# Design review of an antibody Fv against YnaB

The target is the uncharacterized protein YnaB from Bacillus subtilis.

Target sequence: MEDATFHFKDPASPQEISDIEQKLGVTFPNDYKEFLLQHNGMEMFDGIEILSLEGIIEYNEVQDFPEGYVLIGYHFDGRYVIDTNKSKNGLGYMLYLDSIDDIEDAINLDSNFEIWFDMLVSLNGTKYWEVNPNLQEYYKLVSE

Starting Fv, with heavy and light chains each numbered sequentially: VH: QITLKESGPTLVKPTQTLTLTCTFSGFNSITNFKSVSWIRQPPGKALEWLASIYSKDHKRYNPSLKSRLTVTKDTSKNQVVLTMTNMDPVDTATYYCARLKGRYLYYWGQGTLVTVSS VL: DIQMTQSPSSLSTSVGDRVTITCRASQDISYRLAWYQQKPGKAPKLLIYDTLMLLSGVASRFSGSGSGTDFTFTISSLQPEDVATYFCQQNRGFSYTFGQGTKLEIK

Computed backbone of the complex, before any changes:
Amino acid sequence: MEDATFHFKDPASPQEISDIEQKLGVTFPNDYKEFLLQHNGMEMFDGIEILSLEGIIEYNEVQDFPEGYVLIGYHFDGRYVIDTNKSKNGLGYMLYLDSIDDIEDAINLDSNFEIWFDMLVSLNGTKYWEVNPNLQEYYKLVSE
Amino acid sequence: QITLKESGPTLVKPTQTLTLTCTFSGFNSITNFKSVSWIRQPPGKALEWLASIYSKDHKRYNPSLKSRLTVTKDTSKNQVVLTMTNMDPVDTATYYCARLKGRYLYYWGQGTLVTVSS
Amino acid sequence: DIQMTQSPSSLSTSVGDRVTITCRASQDISYRLAWYQQKPGKAPKLLIYDTLMLLSGVASRFSGSGSGTDFTFTISSLQPEDVATYFCQQNRGFSYTFGQGTKLEIK
């Protein structure tokens, strides 16, 4: 792990998490809440951001998502989204959207937050679901 | 098929208020209202963003024109309304409504030319 | 407010030629730049998003490059149907600004 590629934030409180859940009308997945209790957001690999609770409020206001979908991060112009209806039913709930995608265009990562985070970190921020020469070259340009 | 159409007056006198309506259709879900943006283009000049209204009723305005602009929506009619006060001949332009796909202006109406003249 | 300066303002060249249009942002916009094509009497059509990503159905002769403040739009081999005005647009934040356009014509 390269320390210079990660910027950790201070923990969120359980009350702060609960307040945002109430405001958004959702229940966050437990593994995602466990992350927030350690870090209220994170920046990594010079272009990947897991949003703080404040950032979630700010950036979700401009998303055209149905109820239950919550933007929680960016990968440069790409977006990481939690489908809370899937998480409530014990299903893999992480979605990826390109900057041009609407929710119906989302790539289902079929994973929870913890698995997604571990895979992303293990592969040095590589979009492992997008193994394609053109997208791979784009990823190298923006991740270095 | 998503469509957008601008409607309103084509001739406005200086100092009057312009009201334009964007009517849209072709979305898969009535409850899934999506953002609408207003953009204008003076003849032979650059496009200029005016205002946006998002599905969660958040609104953004071009800072240089904010005092003159109001954007509202009526989801029951699939309409977004732009109001621009104190029109001047320099406001003569084609006015477009457009809709985001993701974060980009992707779906555009045909535009309506509004001439501001005595 | 982020200003977009586009160059050249007009360009006249031959079918088959390589066309290059540039945009410069007044501040760093990372990769958040789009290119539009606008034909006379028509609304703009999005061709390229995120600097270099072609929309589905856009011909492979169109390409984009750049980062930060300096961006380039290229048509590798000009075709008659490419006669149009081309605009860049920055998409940093939710306050959009457009380049003044490049009018492309065939000799």
């Amino acid at each position: 792990m390269e320390d210079a590629t990660f910027h950790f934030k201070d923990p969120a409180s359980p009350q702060e998490i609960s307040d945002i859940e109430q405001k958004l009308g959702v229940t966050f997945p437990n593994d995602y809440k466990e992350f927030l209790l350690q870090h209220n957001g994170m920046e990594m690999f010079d272009g990947i951001e897991i949003l703080s609770l404040e950032g979630i409020i700010e950036y979700n206001e401009v998303q055209d998502f149905p109820e239950g979908y919550v933007l929680i991060g960016y990968h440069f112009d790409g977006r990481y989204v939690i489908d809370t209806n899937k998480s409530k039913n014990g299903l893999g709930y992480m979605l990826y959207l390109d900057s041009i995608d609407d929710i119906e265009d989302a790539i289902n990562l079929d994973s929870n937050f913890e698995i997604w985070f571990d895979m992303l970190v293990s592969l040095n921020g590589t979009k492992y679901w997008e193994v394609n020469p053109n997208l791979q070259e784009y990823y190298k340009l923006v991740s270095e | 098929q998503i469509t957008l159409k601008e409607s309103g007056p084509t001739l406005v006198k200086p100092t009057q208020t312009l009201t334009l309506t964007c009517t849209f259709s072709g979305f898969n879900s009535i409850t899934n209202f999506k953002s609408v943006s207003w953009i204008r283009q003076p003849p032979g000049k650059a496009l200029e963003w005016l205002a946006s209204i998002y599905s969660k009723d958040h609104k953004r305005y071009n800072p240089s024109l904010k005092s003159r602009l109001t954007v509202t929506k009526d989801t029951s009619k699939n309409q977004v309304v732009l109001t621009m006060t104190n029109m001047d001949p320099v406001d003569t332009a084609t006015y477009y409504c457009a809709r985001l796909k993701g974060r980009y202006l992707y779906y555009w109406g045909q535009g309506t030319l509004v001439t501001v003249s005595s | 407010d982020i200003q977009m300066t586009q160059s050249p303002s007009s360009l006249s060249t031959s079918v088959g030629d390589r066309v290059t249009i540039t945009c410069r942002a007044s501040q760093d916009i990372s990769y958040r730049l789009a290119w539009y094509q606008q034909k006379p009497g028509k609304a703009p059509k999005l061709l390229i998003y995120d600097t270099l990503m072609l929309l589905s159905g856009v011909a492979s002769r169109f390409s984009g490059s750049g980062s930060g403040t300096d961006f380039t739009f290229t048509i590798s081999s000009l075709q008659p149907e490419d006669v149009a005005t081309y605009f860049c647009q920055q998409n940093r934040g939710f306050s959009y600004t457009f380049g003044q356009g490049t009018k492309l014509e065939i000799k």

All structures and binding outcomes described here are computed rather than measured.

## The heavy-chain loops and the light-chain flank

The first variant combines heavy R103P with heavy Y106F and is predicted to bind more weakly than the starting design. Heavy R103 rests against target S99 and shares a backbone hydrogen bond with it. Proline, which has no backbone NH and restricts loop shape, loses that bond and only grazes target D77 and S99. Heavy F106 brushes target I100, where tyrosine has no stable contact. Proline is the likelier cause, but this variant cannot separate the two.

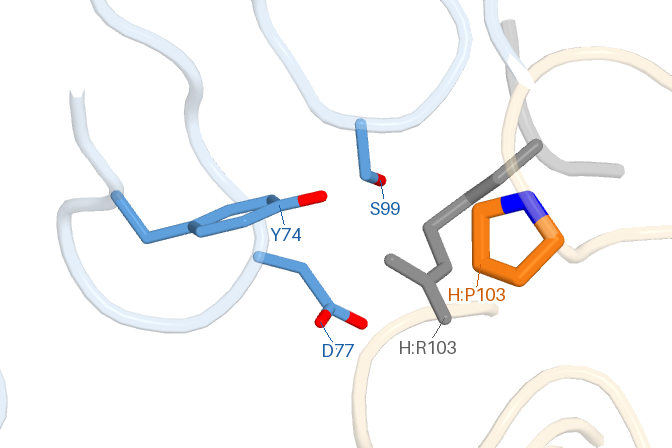
Heavy R103P near target Y74, D77 and S99, with the old side chain gray, the new one orange and target residues blue. Throughout, dashed lines are the polar contacts of just the one model drawn; some don't hold up in repeat predictions, and the text doesn't count them.

Pairing heavy Y54E with light Y31W comes out far behind in the prediction. Originally heavy Y54 lies against target V62 and light Y31 against target V142; afterwards the model finds no reliable pose. Glutamate may be unwelcome on this acidic surface, or tryptophan too bulky, but no trustworthy contacts settle the matter.

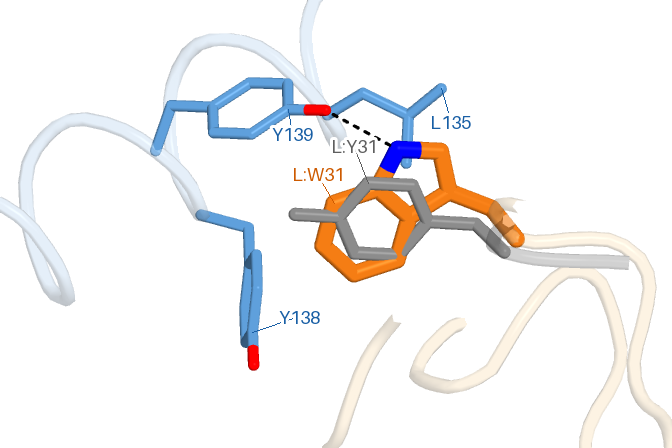
Light Y31W with target L135, Y138 and Y139, the old binder overlaid on the new pose.

Light M53K is predicted to bind slightly more tightly and becomes the running best. Methionine's nonpolar contacts with target L135 and Y138 give way to a salt bridge from lysine to target D98. Light D50 sits close to that same aspartate, so the added positive charge may also ease their repulsion.

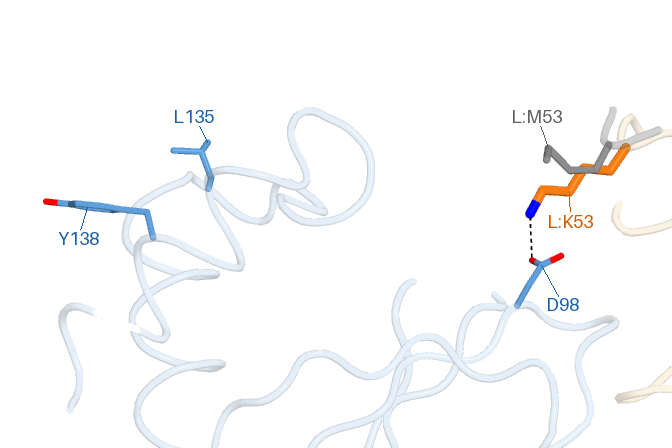
Light M53K with target D98, L135 and Y138.

Adding light R32N leaves the prediction about level, and the mutation is not kept. Arginine leans on target D77 and forms a salt bridge, which asparagine replaces with a hydrogen bond. Gains elsewhere, including a salt bridge between heavy R60 and target E61, may offset the lost charge pair.

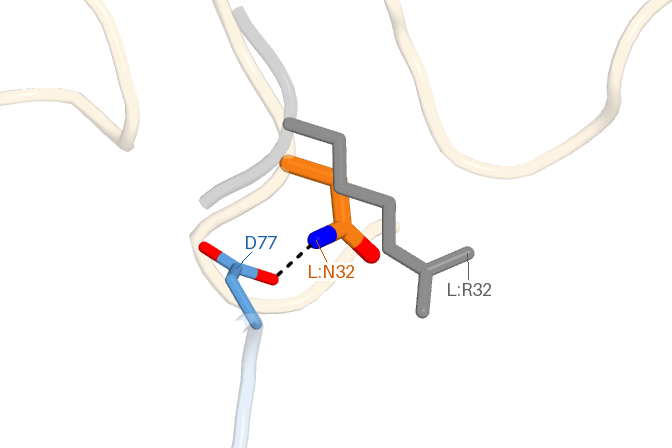
Light R32N beside target D77.

## Around the target's D77 and S99 loops

With heavy K101H, the design is less likely to bind, by the model. Both residues touch target I100 and hydrogen-bond to its backbone, but only lysine forms a salt bridge with target D105. The shorter, mostly neutral histidine seems a poor substitute, even though heavy R99 picks up salt bridges to target D64 and D102.

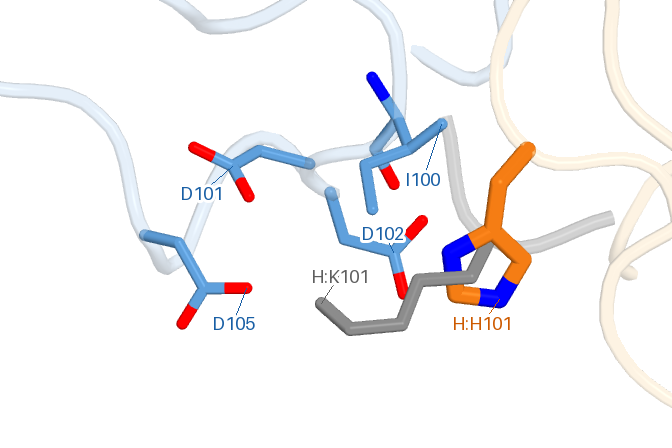
Heavy K101H with target I100, D101, D102 and D105.

Heavy R103L and light S95P together come out ahead in the prediction, and both enter the running best. Leucine preserves the backbone bond and contact with target S99 while also settling against target R79, where a neutral side chain plausibly fits better than another arginine. Light position 95 has no lasting target contact as serine or proline. Elsewhere, light K53 gains a salt bridge to target D77 as light R32 loses its own. Neither mutation can be credited alone.

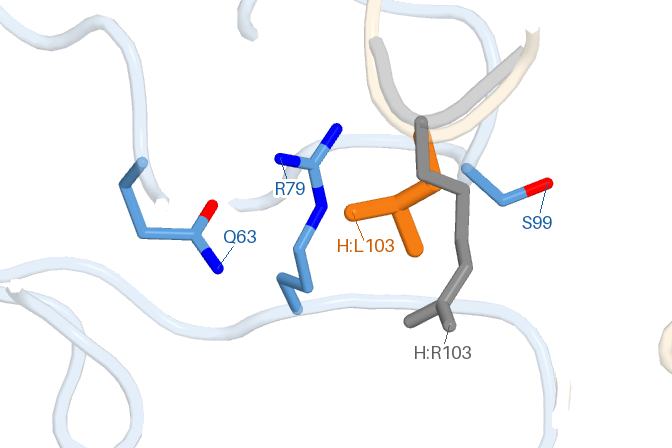
Heavy R103L with target Q63, R79 and S99.

On this background, light R32N is predicted to bind more tightly and is carried forward. Arginine now only skims target Y74, F76 and S99, and asparagine makes no stable contact, while heavy F33 comes to rest on target P66. These contacts do not clearly explain the gain. Possibly, with light K53 now pairing with target D77, the arginine has become surplus bulk. The same mutation can fare differently once its neighbors change.

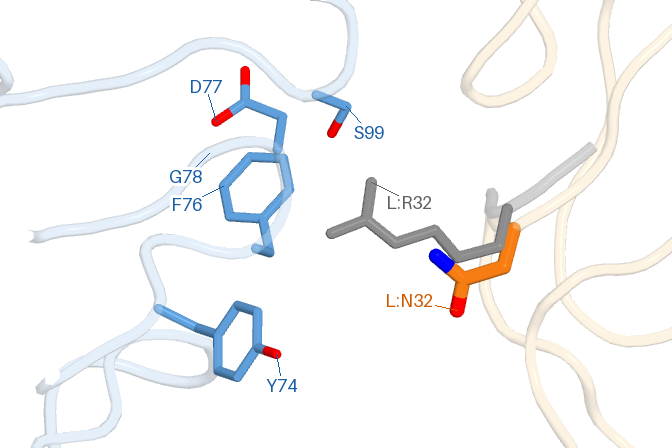
Light R32N with target Y74, F76, D77, G78 and S99.

## From the target's E61 helix to I100

Heavy R60Y with heavy Y106F makes little difference to the prediction, and neither is retained. Heavy Y60 maintains the contact with target V62 and turns the salt bridge to target E61 into a hydrogen bond, suggesting that the charge is replaceable. Heavy position 106 stays out of steady contact.

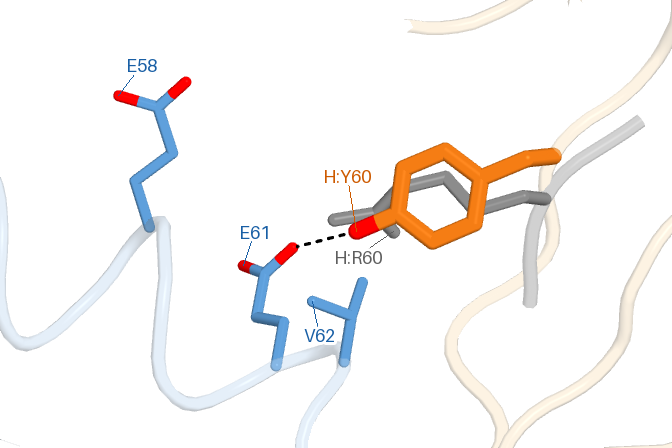
Heavy R60Y with target E58, E61 and V62.

Heavy Y106F alone also comes out level with the running best in the prediction and is set aside. Neither ring engages the target consistently, so the hydroxyl appears dispensable. This adds to the suspicion of proline in the first variant, although the background differs.

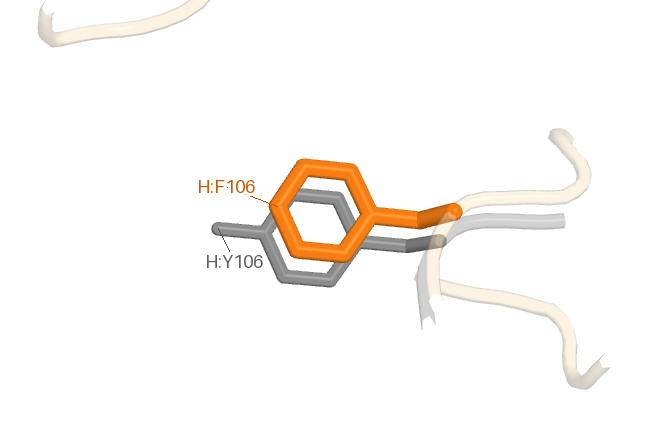
Heavy Y106F, with no target residue near enough to draw.

The framework mutation light Y49Q is predicted to bind far more weakly. Tyrosine hydrogen-bonds to target D98 and lies across target D98, S99 and I100. Glutamine hydrogen-bonds to target D98 and S99 but retains packing only against I100. Polar bonds apparently cannot replace the broad face of the ring.

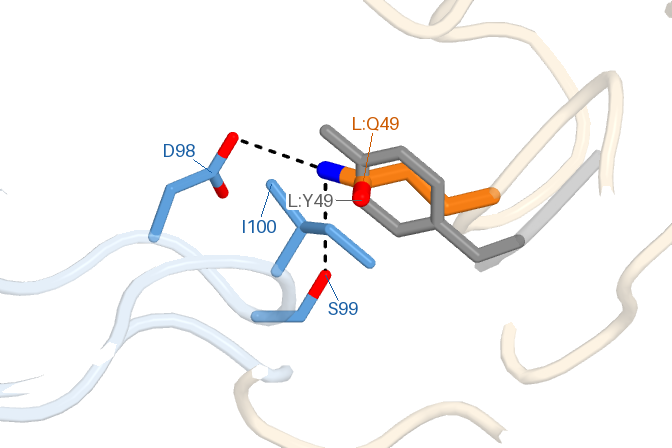
Light Y49Q with target D98, S99 and I100.

## Heavy CDR1 and CDR3

For heavy F33Q, predicted binding is about unchanged, and the running best stands. Glutamine gives up phenylalanine's contact with target P66, while neighboring heavy K34 gains a salt bridge to target E104. Either the ring contributes little or the new pairing compensates.

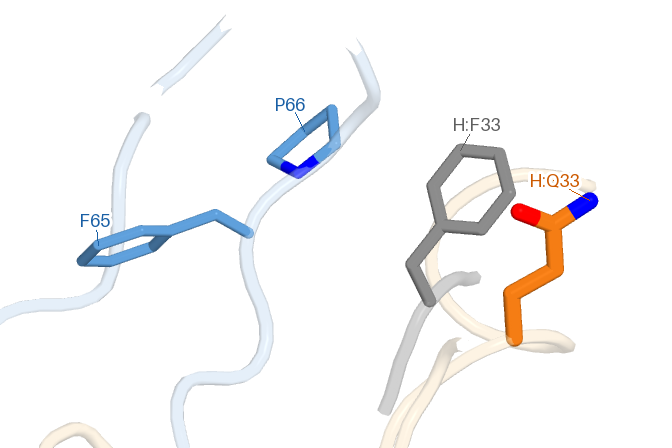
Heavy F33Q near target F65 and P66.

Heavy L103N falls behind in the prediction. The backbone hydrogen bond to target S99 survives, but leucine's close fit against target R79 and S99 is gone. Since asparagine is similar in size but polar, this single mutation suggests that nonpolar surface matters here beyond the backbone bond.

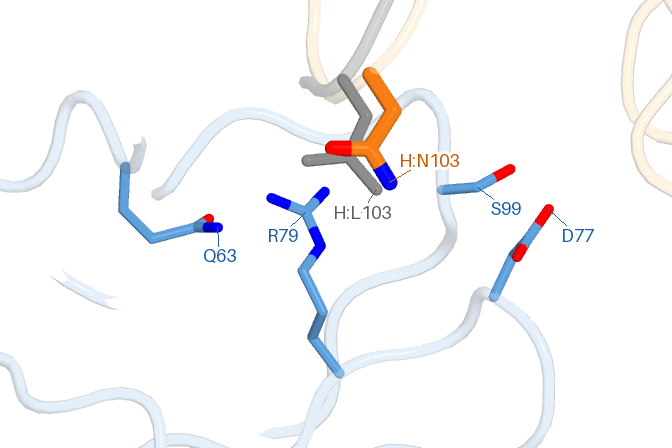
Heavy L103N with target Q63, D77, R79 and S99.

By the model, heavy K34Y makes binding less likely. Lysine forms a salt bridge with target D102, whereas tyrosine makes only glancing contact with target D64. Removing a positive charge from this acidic patch is the probable cost.

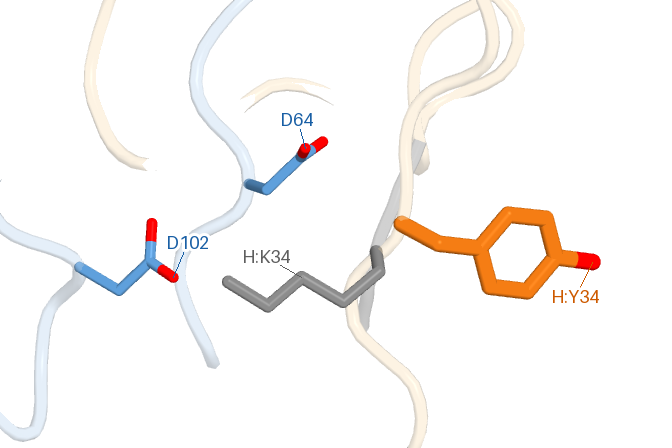
Heavy K34Y with target D64 and D102.

Heavy I30G neither gains nor loses appreciably in the prediction and is not adopted. Isoleucine's contact with target E104 disappears with the side chain, and heavy K34 forms a salt bridge to that glutamate. Nonpolar contact with a charged residue may be worth little here.

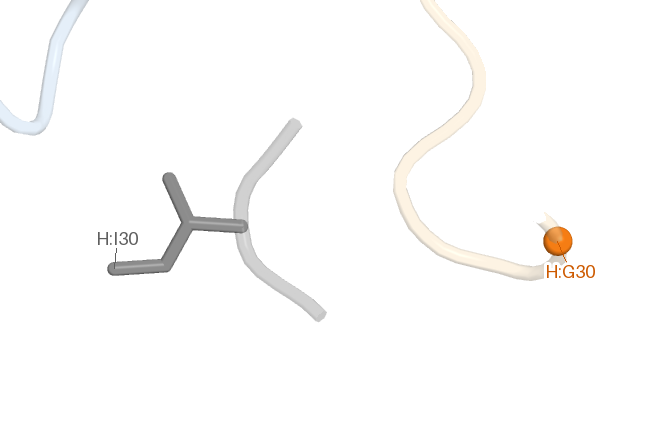
Heavy I30G, the old binder overlaid on the new pose, with no target residue near enough to draw.

## Light CDR2 and the adjoining framework

Light K53H is about as likely to bind as the running best, by the model, so lysine stays. Lysine forms salt bridges with target D77 and D98, touches D77 and hydrogen-bonds to its backbone. Histidine loses the salt bridges but still touches and hydrogen-bonds to target D77. In this background, a polar partner seems sufficient without a full charge.

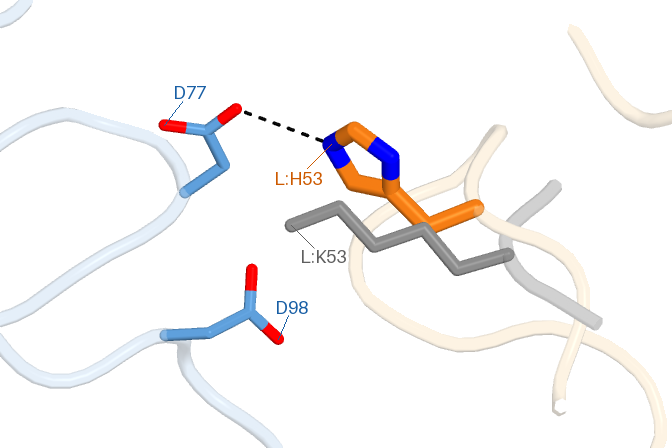
Light K53H with target D77 and D98.

Light Y49L comes out far behind in the prediction. Leucine still reaches target I100, but it loses tyrosine's hydrogen bond to target D98 and its close contact with target D98 and S99. Glutamine at this position keeps polar bonds and also fares badly, so the shared weakness is probably the missing ring, which spans three target residues where either replacement rests on one.

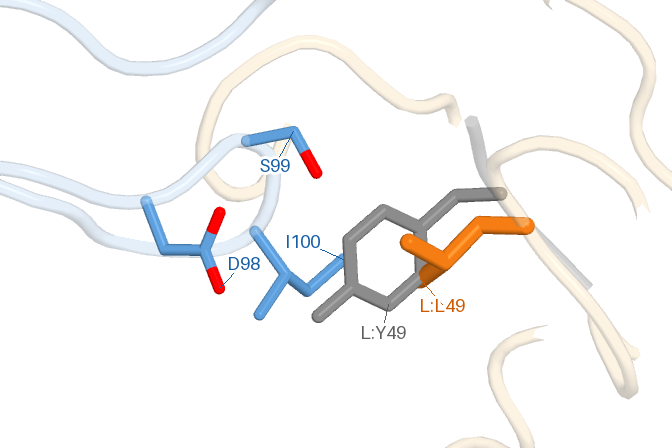
Light Y49L with target D98, S99 and I100.

## The heavy chain along target E61 to P66

With heavy H58Y, in CDR2, predicted binding stays about the same, and histidine is retained. Histidine lies against target E61, and the larger tyrosine extends that contact to target V62. Meanwhile heavy R60 loses its salt bridge to target E61, so the added surface may simply be traded against losses elsewhere.

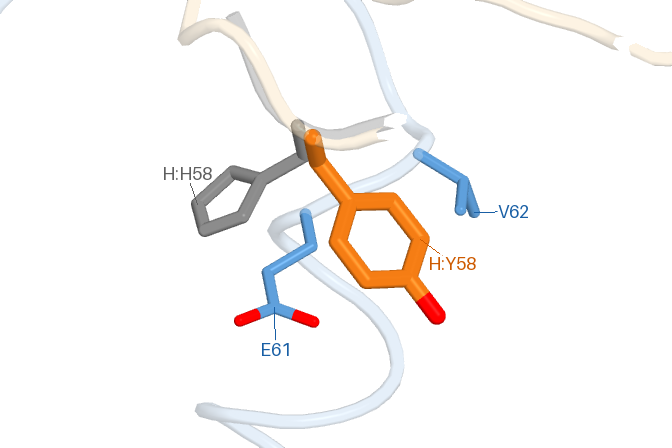
Heavy H58Y with target E61 and V62.

Heavy F33I roughly matches the running best in the prediction and is not carried forward. Isoleucine loses the ring's contact with target P66 and finds no stable partner, while heavy K34 again pairs with target E104. That a polar and a nonpolar replacement behave alike suggests the contact with target P66 is optional.

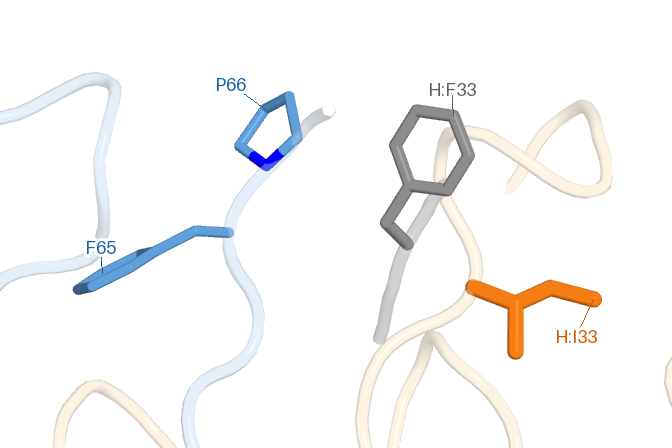
Heavy F33I near target F65 and P66.

## The whole interface

The overall best design carries heavy R103L with light R32N, M53K and S95P. It is predicted to bind far more tightly than the starting design, and its interface is modelled with confidence.

Final sequence: VH: QITLKESGPTLVKPTQTLTLTCTFSGFNSITNFKSVSWIRQPPGKALEWLASIYSKDHKRYNPSLKSRLTVTKDTSKNQVVLTMTNMDPVDTATYYCARLKGLYLYYWGQGTLVTVSS VL: DIQMTQSPSSLSTSVGDRVTITCRASQDISYNLAWYQQKPGKAPKLLIYDTLKLLSGVASRFSGSGSGTDFTFTISSLQPEDVATYFCQQNRGFPYTFGQGTKLEIK

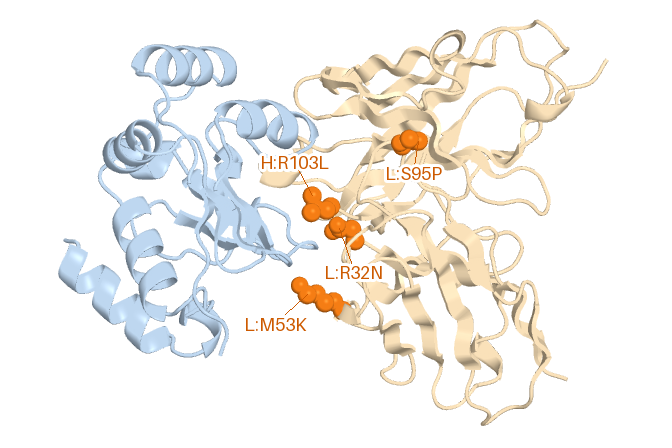
The whole final complex, with the target pale blue, the binder pale orange and the side chains that differ from the start as orange spheres.

The predictions favor a binder that covers the target's D98 to I100 loop and offers positive charge to the acidic residues beside it. The clearest preference is for tyrosine at light 49, lying across that loop. At heavy 103 they favor a nonpolar side chain such as leucine, which fits against target R79 and S99 while keeping the backbone hydrogen bond. Lysine is favored at heavy 34, facing target D102, and at heavy 101, facing target D105.

Charge appears less important elsewhere. At light 53, either lysine or histidine serves as a partner for target D77, and heavy 60 accepts arginine or tyrosine beside target E61. At light 32, asparagine is favored over arginine only once heavy R103L and light S95P are present. Heavy positions 30, 33, 58 and 106 tolerate the replacements tried, with no clear predicted gain.

The predictions argue against replacing the ring at light 49, removing the charge at heavy 34 or 101, and placing asparagine or, probably, proline at heavy 103. They also strongly disfavor heavy Y54E together with light Y31W, though which of the two does the damage is unresolved.